Client: My target is copper resistance protein C from Skermanella aerolata: MRGWIMALGLLAMIGLTGQAEAHAKLREASPAEGIVKSAPAEVIVTFTEALEPKFSKIEVTDSKGQRVDQGTAQAVPGEPARLAVALKPLAAGTYKVTWRVVSVDTHRSEGSYQFTVAP

The starting design is a 76-residue minibinder: SMTWKEVGEEIAKQMKEKREKYGLSEDEFKELEETMEEFYLELYEANPGNDEAPEEEFALLQRMMEQKVEVILKRR

Co-folded model of the target and the binder:
Amino acid sequence: MRGWIMALGLLAMIGLTGQAEAHAKLREASPAEGIVKSAPAEVIVTFTEALEPKFSKIEVTDSKGQRVDQGTAQAVPGEPARLAVALKPLAAGTYKVTWRVVSVDTHRSEGSYQFTVAP
Amino acid sequence: SMTWKEVGEEIAKQMKEKREKYGLSEDEFKELEETMEEFYLELYEANPGNDEAPEEEFALLQRMMEQKVEVILKRR
């Protein structure tokens, strides 16, 4: 153990240059990107691969950058590629969903999209 | 329950056991080590001020190790 922990600052991440790796990608979102007629109570996102929920996060922020999600994203039972996070009551406005996930194959990926709650 | 140091030592031991069992190359074993180090540190940092590692976090690291080894072996 001593060697690999003590070498943390010496490890270089090489080998990703010039190669594309398969990573979980956003397949579907509710609310979808764009304008929605009413304030959603939650964000549900579906990915192209099964996820590790413990290492996966969803943040939702308003136009001022303030968090409007209510805590940790939860796995949807029976749907390992899907995460959900509850939202505070939302006013009309634009919101950014940012996700950082880890797939069951241990790879990380991240991305974002926006939705707008109509007045 | 185990301390974070004890968890780290046990995970390192188990990685070496995987290397021997599956004959992992130097590059394959380095990939396994780097992956496990990232997850260990993320869990360690998520538990500030607690010397004891929750048993569920140790089990999670073991599961991640199994998954990473499976990924490595499927490339062969």

How does it sit?

Consultant: Binder helices 2 and 3 gather F39, L43, L60 and M64 around target F55. Salt bridges join binder E38 and E42 to target R108, binder E42 to target K57, binder E57 to target K54, and binder R63 to target E52. Helix 1 lies against the target's N-terminal stretch. All structures and outcomes here are computational predictions, assessed at the interface rather than measured.

Client: Take binder replacements G8→I + L43→I. G8 grazes target M1 and W4, while L43 rests on target K54 and F55. Is this variant predicted to bind more tightly than the start?

Consultant: No, less tightly, so the start remains our baseline, the best design so far. No reliable pose emerges. Isoleucine's early branching may fit poorly beside target F55, or the bulk at binder position 8 may interfere.

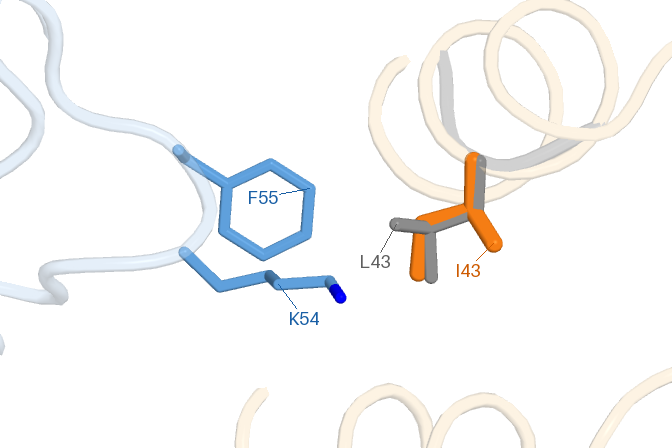
Binder L43→I beside target K54 and F55, with the old side chain gray, the new one orange and target residues blue. Dashes in these pictures mark polar contacts in a single prediction; the description keeps to bonds found in a majority of the models.

Client: Binder E52, in a loop, and R75, in helix 3, make no lasting target contact. In the model, does E52→G + R75→Q tighten or loosen the complex?

Consultant: It tightens it, and becomes the baseline. Neither new residue holds a contact, but the pose shifts. A more flexible loop might let the helices settle differently, though the contacts don't explain the gain.

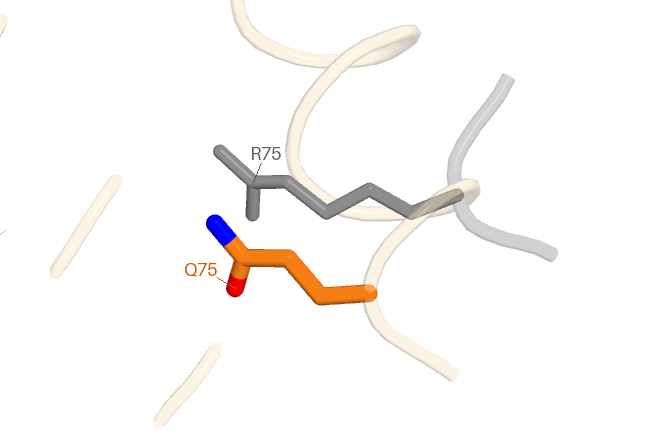
Binder R75→Q, with no target residue near enough to draw.

Client: Binder L43 and M64 both lean on target F55. I'm curious whether L43→Y + M64→I is expected to hold the target more firmly.

Consultant: No, far less firmly, and the baseline stays. The variant cannot be placed with confidence. A bulky ring and a stiffer, branched chain may spoil the fit around target F55.

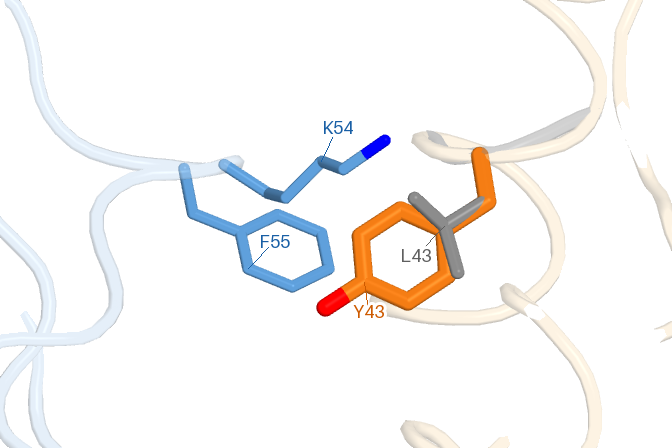
Binder L43→Y with target K54 and F55.

Client: Is K5→Y + F39→Y predicted to bind more tightly than the baseline? Binder K5 has no steady partner, while F39 nestles against target F55, V102 and T106.

Consultant: No, much less tightly, so neither is kept. There is no dependable pose, but I suspect tyrosine's hydroxyl is costly to bury in that largely nonpolar patch. The position 5 replacement could also contribute.

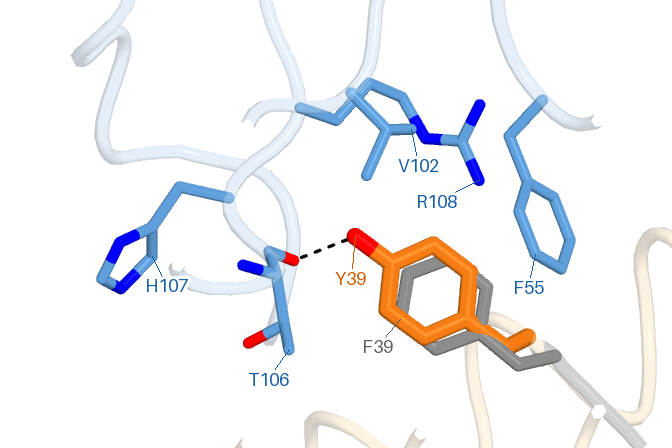
Binder F39→Y among target F55, V102, T106 and R108.

Client: Binder K16 has no regular contact, while E42 touches target F55 and pairs with target R108. Does K16→E + E42→Q tighten or loosen the modelled complex?

Consultant: It loosens it greatly, and the baseline stands. The pose is uncertain. Glutamine keeps glutamate's size without its charge, so losing the salt bridge is a plausible cause.

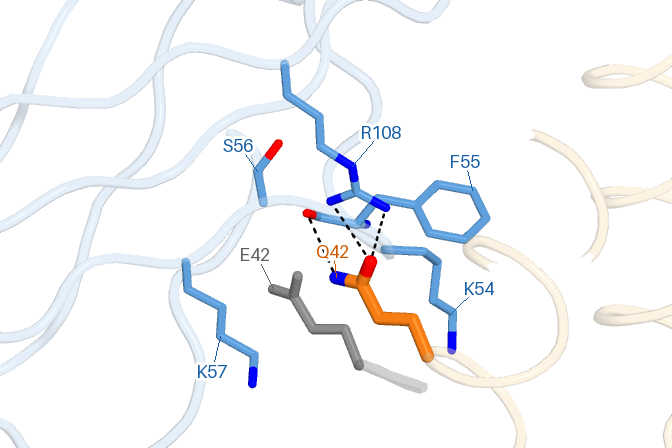
Binder E42→Q near target F55, K57 and R108.

Client: Binder E38 forms a salt bridge with target R108, and binder E57 with target K54. Would E38→P + E57→D leave the target more firmly bound in the prediction?

Consultant: Yes, more firmly, and both carry forward. Binder P38 only brushes target R108, while D57 keeps the bridge to target K54 and L43 regains contact with that lysine. Since proline usually strains a helix, the shorter acid may be the helpful part, but this pair cannot establish that.

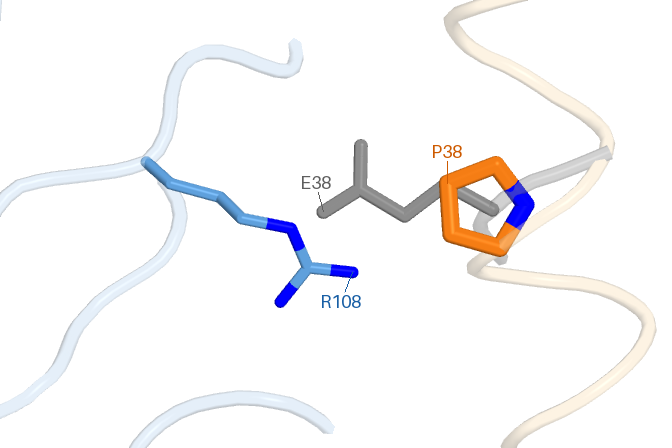
Binder E38→P beside target R108.

Client: What about E31→K + E56→I? Binder E31 has no stable contact, and E56 pairs with target K54. Is computed binding tighter?

Consultant: No, far weaker, so both are dropped. No trustworthy pose results. Isoleucine cannot balance the charge of target K54, which may account for the loss.

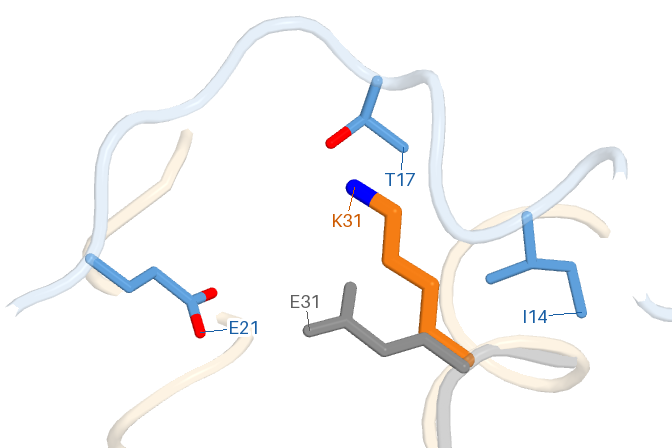
Binder E31→K with target I14, T17 and E21.

Client: Binder R63 bridges to target E52, and K68 lies against target T106. Does R63→K + K68→Q tighten or loosen the predicted complex?

Consultant: It loosens it, leaving the baseline in place. Binder K63 keeps the bridge, Q68 hydrogen-bonds to target T106, and Q67 gains a hydrogen bond to the backbone of target V104. Those contacts don't explain the decline. Perhaps arginine pairs better at 63, or positive charge matters at 68.

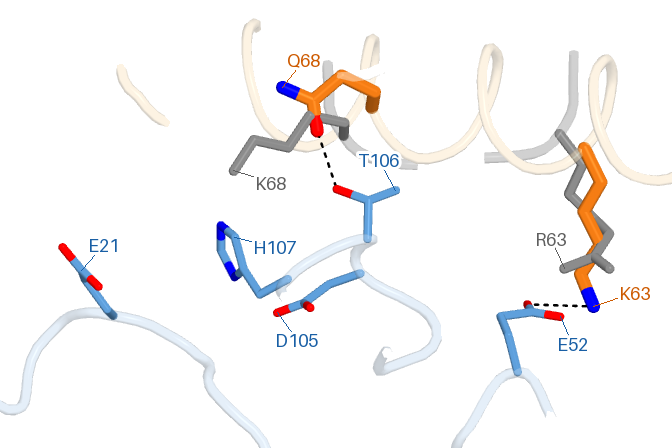
Binder R63→K + K68→Q with target E52, D105, T106 and H107.

Client: Binder F39 now contacts target F55, V102, T106 and R108, and Y40 rests on target W4. Should we expect a firmer hold from F39→V + Y40→N?

Consultant: No, a much weaker one is predicted, and neither stays. The variant has no convincing placement. Exchanging both aromatic rings for small side chains probably removes too much packing surface.

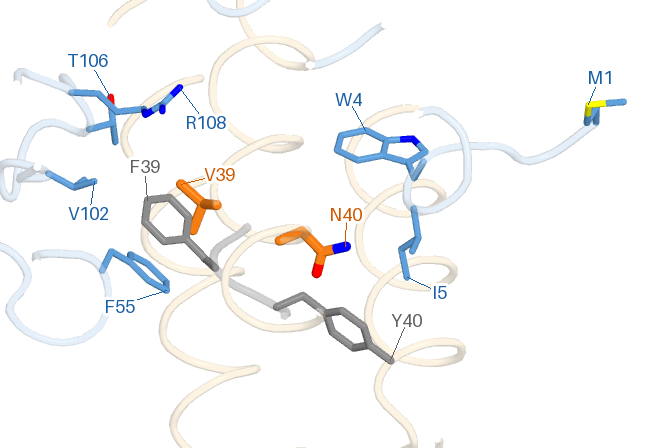
Binder F39→V + Y40→N with target W4, F55, V102 and T106.

Client: Neither K30 nor E45 in binder helix 2 touches the target consistently. Does K30→R + E45→K bind more tightly in the model?

Consultant: No, about as tightly, so the baseline is unchanged. Binder R30 reaches target L10, while K45 finds no steady partner. That peripheral contact seems to add little.

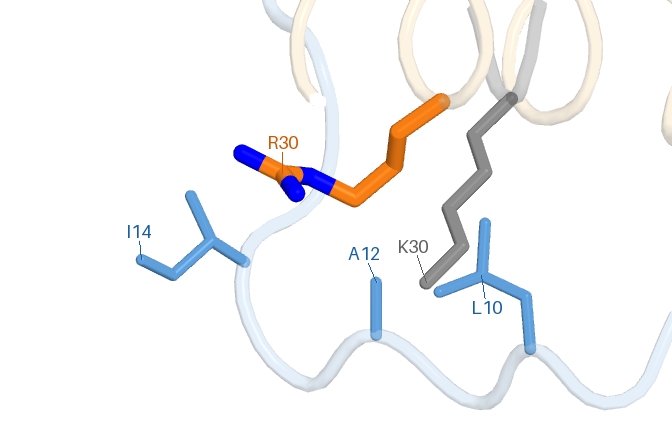
Binder K30→R near target L10, A12 and I14.

Client: Binder P38 skims target R108, and K68 sits against target T106. Does P38→E + K68→R tighten or loosen the computed complex?

Consultant: It tightens it, giving a new baseline. Binder E38 restores the bridge to target R108. R68 packs against and hydrogen-bonds to target T106 and H107, including the T106 backbone. Binder Y40 also gains target I5, while F39 loses target R108. Both the restored charge pair and arginine's broad hydrogen-bonding tip could help.

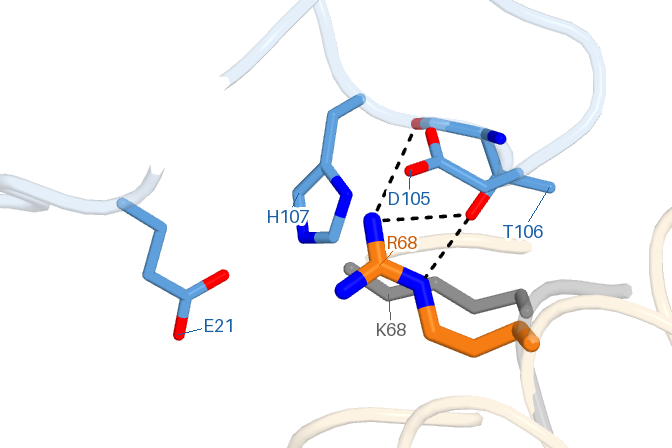
Binder K68→R with target D105, T106 and H107.

Client: Binder L43 lies on target K54 and F55, while Y44 has no persistent contact. I wonder whether L43→K + Y44→Q gives a firmer predicted hold.

Consultant: No, a far weaker one, and both are set aside. Binder K43 still touches target F55 and hydrogen-bonds to the backbone of target K54, while Q44 stays unengaged. However, binder E56 and D57 lose their bridges to K54. The added positive charge may push that target lysine away from its partners.

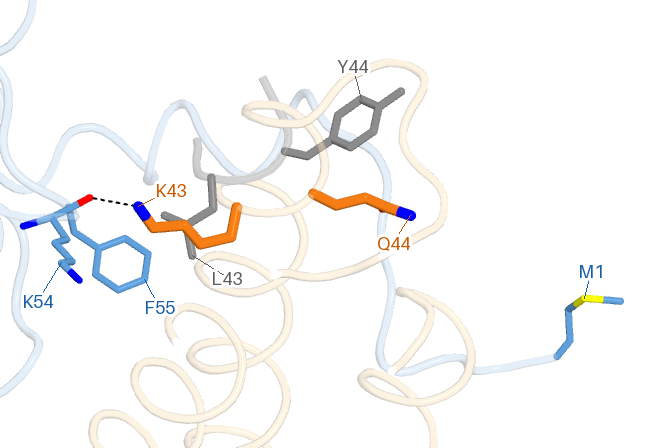
Binder L43→K + Y44→Q with target M1, K54 and F55.

Client: Is K5→E + R68→K expected to bind more tightly? Binder K5 lacks a steady contact, while R68 hydrogen-bonds to target T106 and H107.

Consultant: No, less tightly, so the baseline holds. Binder E5 just grazes target M1 and R2, and K68 rests on target T106 without the hydrogen bonds. This suggests arginine suits position 68, although the replacement is not isolated.

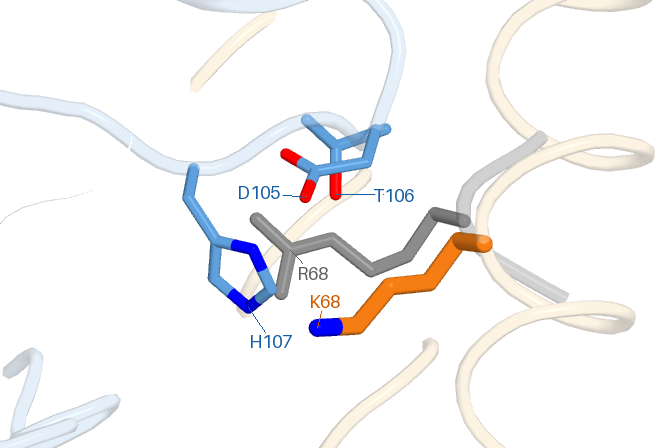
Binder R68→K beside target D105, T106 and H107.

Client: Binder K30 has no regular partner, and R63 pairs with target E52. In the model, does K30→E + R63→L tighten or loosen things?

Consultant: It loosens the complex sharply and is not kept. Binder E30 hardly reaches target L11, and L63 only brushes target E52. Binder E37 also loses target I5, and E56 its bridge to target K54. Removing the charge pair at 63 likely unsettles the wider interface.

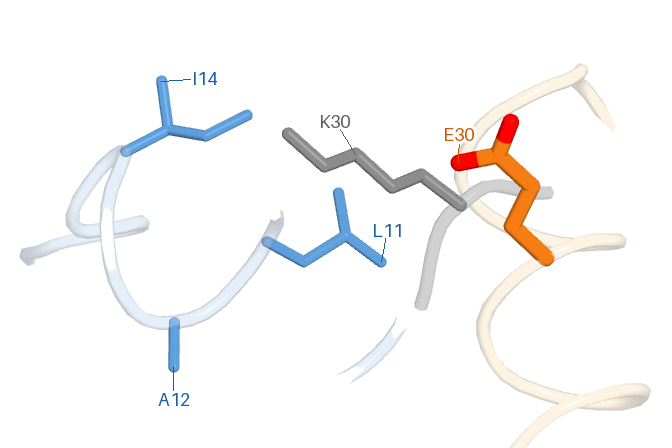
Binder K30→E near target L11, A12 and I14.

Client: Binder M65 makes no lasting contact, and Q67 lightly touches target V104 and T106. Might M65→T + Q67→A hold the target more firmly in the prediction?

Consultant: Yes, more firmly, and it becomes the baseline. Binder T65 stays unengaged, and A67 grazes target V104, D105 and T106. Binder F39 regains target R108, while Y40 loses target I5 and R68 its hydrogen bond to target H107. Small, helix-friendly alanine may ease the fit, but the contacts offer no clear explanation.

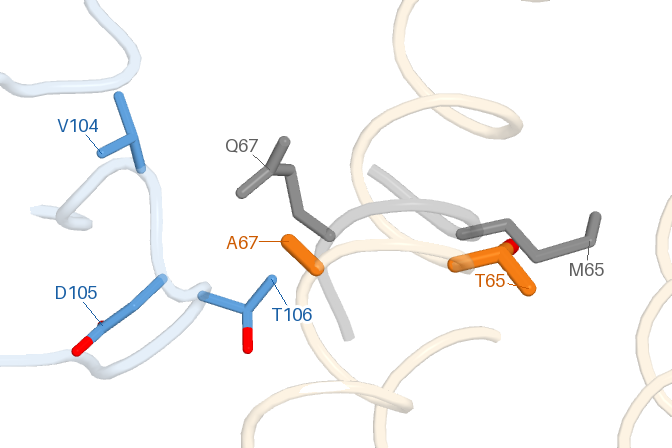
Binder M65→T + Q67→A with target V104, D105 and T106.

Client: Binder E42 touches target F55 and bridges to target R108, while R63 bridges to target E52. Is E42→F + R63→S predicted to bind more tightly?

Consultant: No, far less tightly, so the baseline remains. Binder F42 lies against target F55 and K57, but S63 has no steady partner. Binder Y40 regains target I5, and F39 loses target R108. The new packing apparently cannot make up for the missing salt bridges.

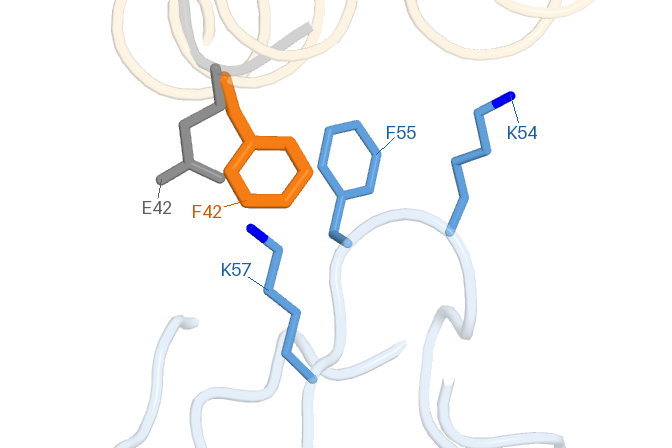
Binder E42→F beside target K54, F55 and K57.

Client: Which design comes out best overall?

Consultant: The one carrying E52→G + E57→D + M65→T + Q67→A + K68→R + R75→Q: SMTWKEVGEEIAKQMKEKREKYGLSEDEFKELEETMEEFYLELYEANPGNDGAPEEDFALLQRMTEARVEVILKQR

Its predicted binding is far better than the start's, and its interface is confidently modelled.

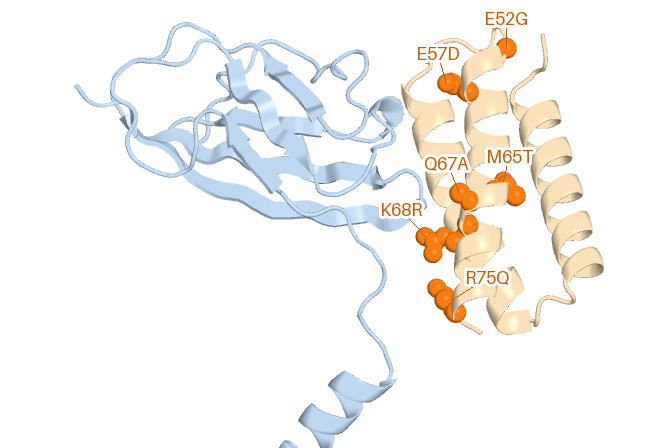
The whole final complex, with the target pale blue, the binder pale orange and side chains that differ from the start as orange spheres.

Client: So what does this target want from a binder?

Consultant: The predictions favor a nonpolar core around target F55, made of binder F39, L43, L60 and M64, with F39 also covering target V102 and T106. Around it they favor complementary charges: binder E38 and E42 facing target R108, binder E56 and D57 facing target K54, and binder R63 facing target E52. Further along helix 3, arginine at 68 hydrogen-bonds to target T106, and binder V71 rests on target D105 and H107.

Because replacements come in pairs, each individual preference is an inference. Still, the predictions argue against shrinking binder F39 or giving it a hydroxyl, against β-branched, aromatic or positive side chains at 43, and against removing the charges at 42, 56 and 63.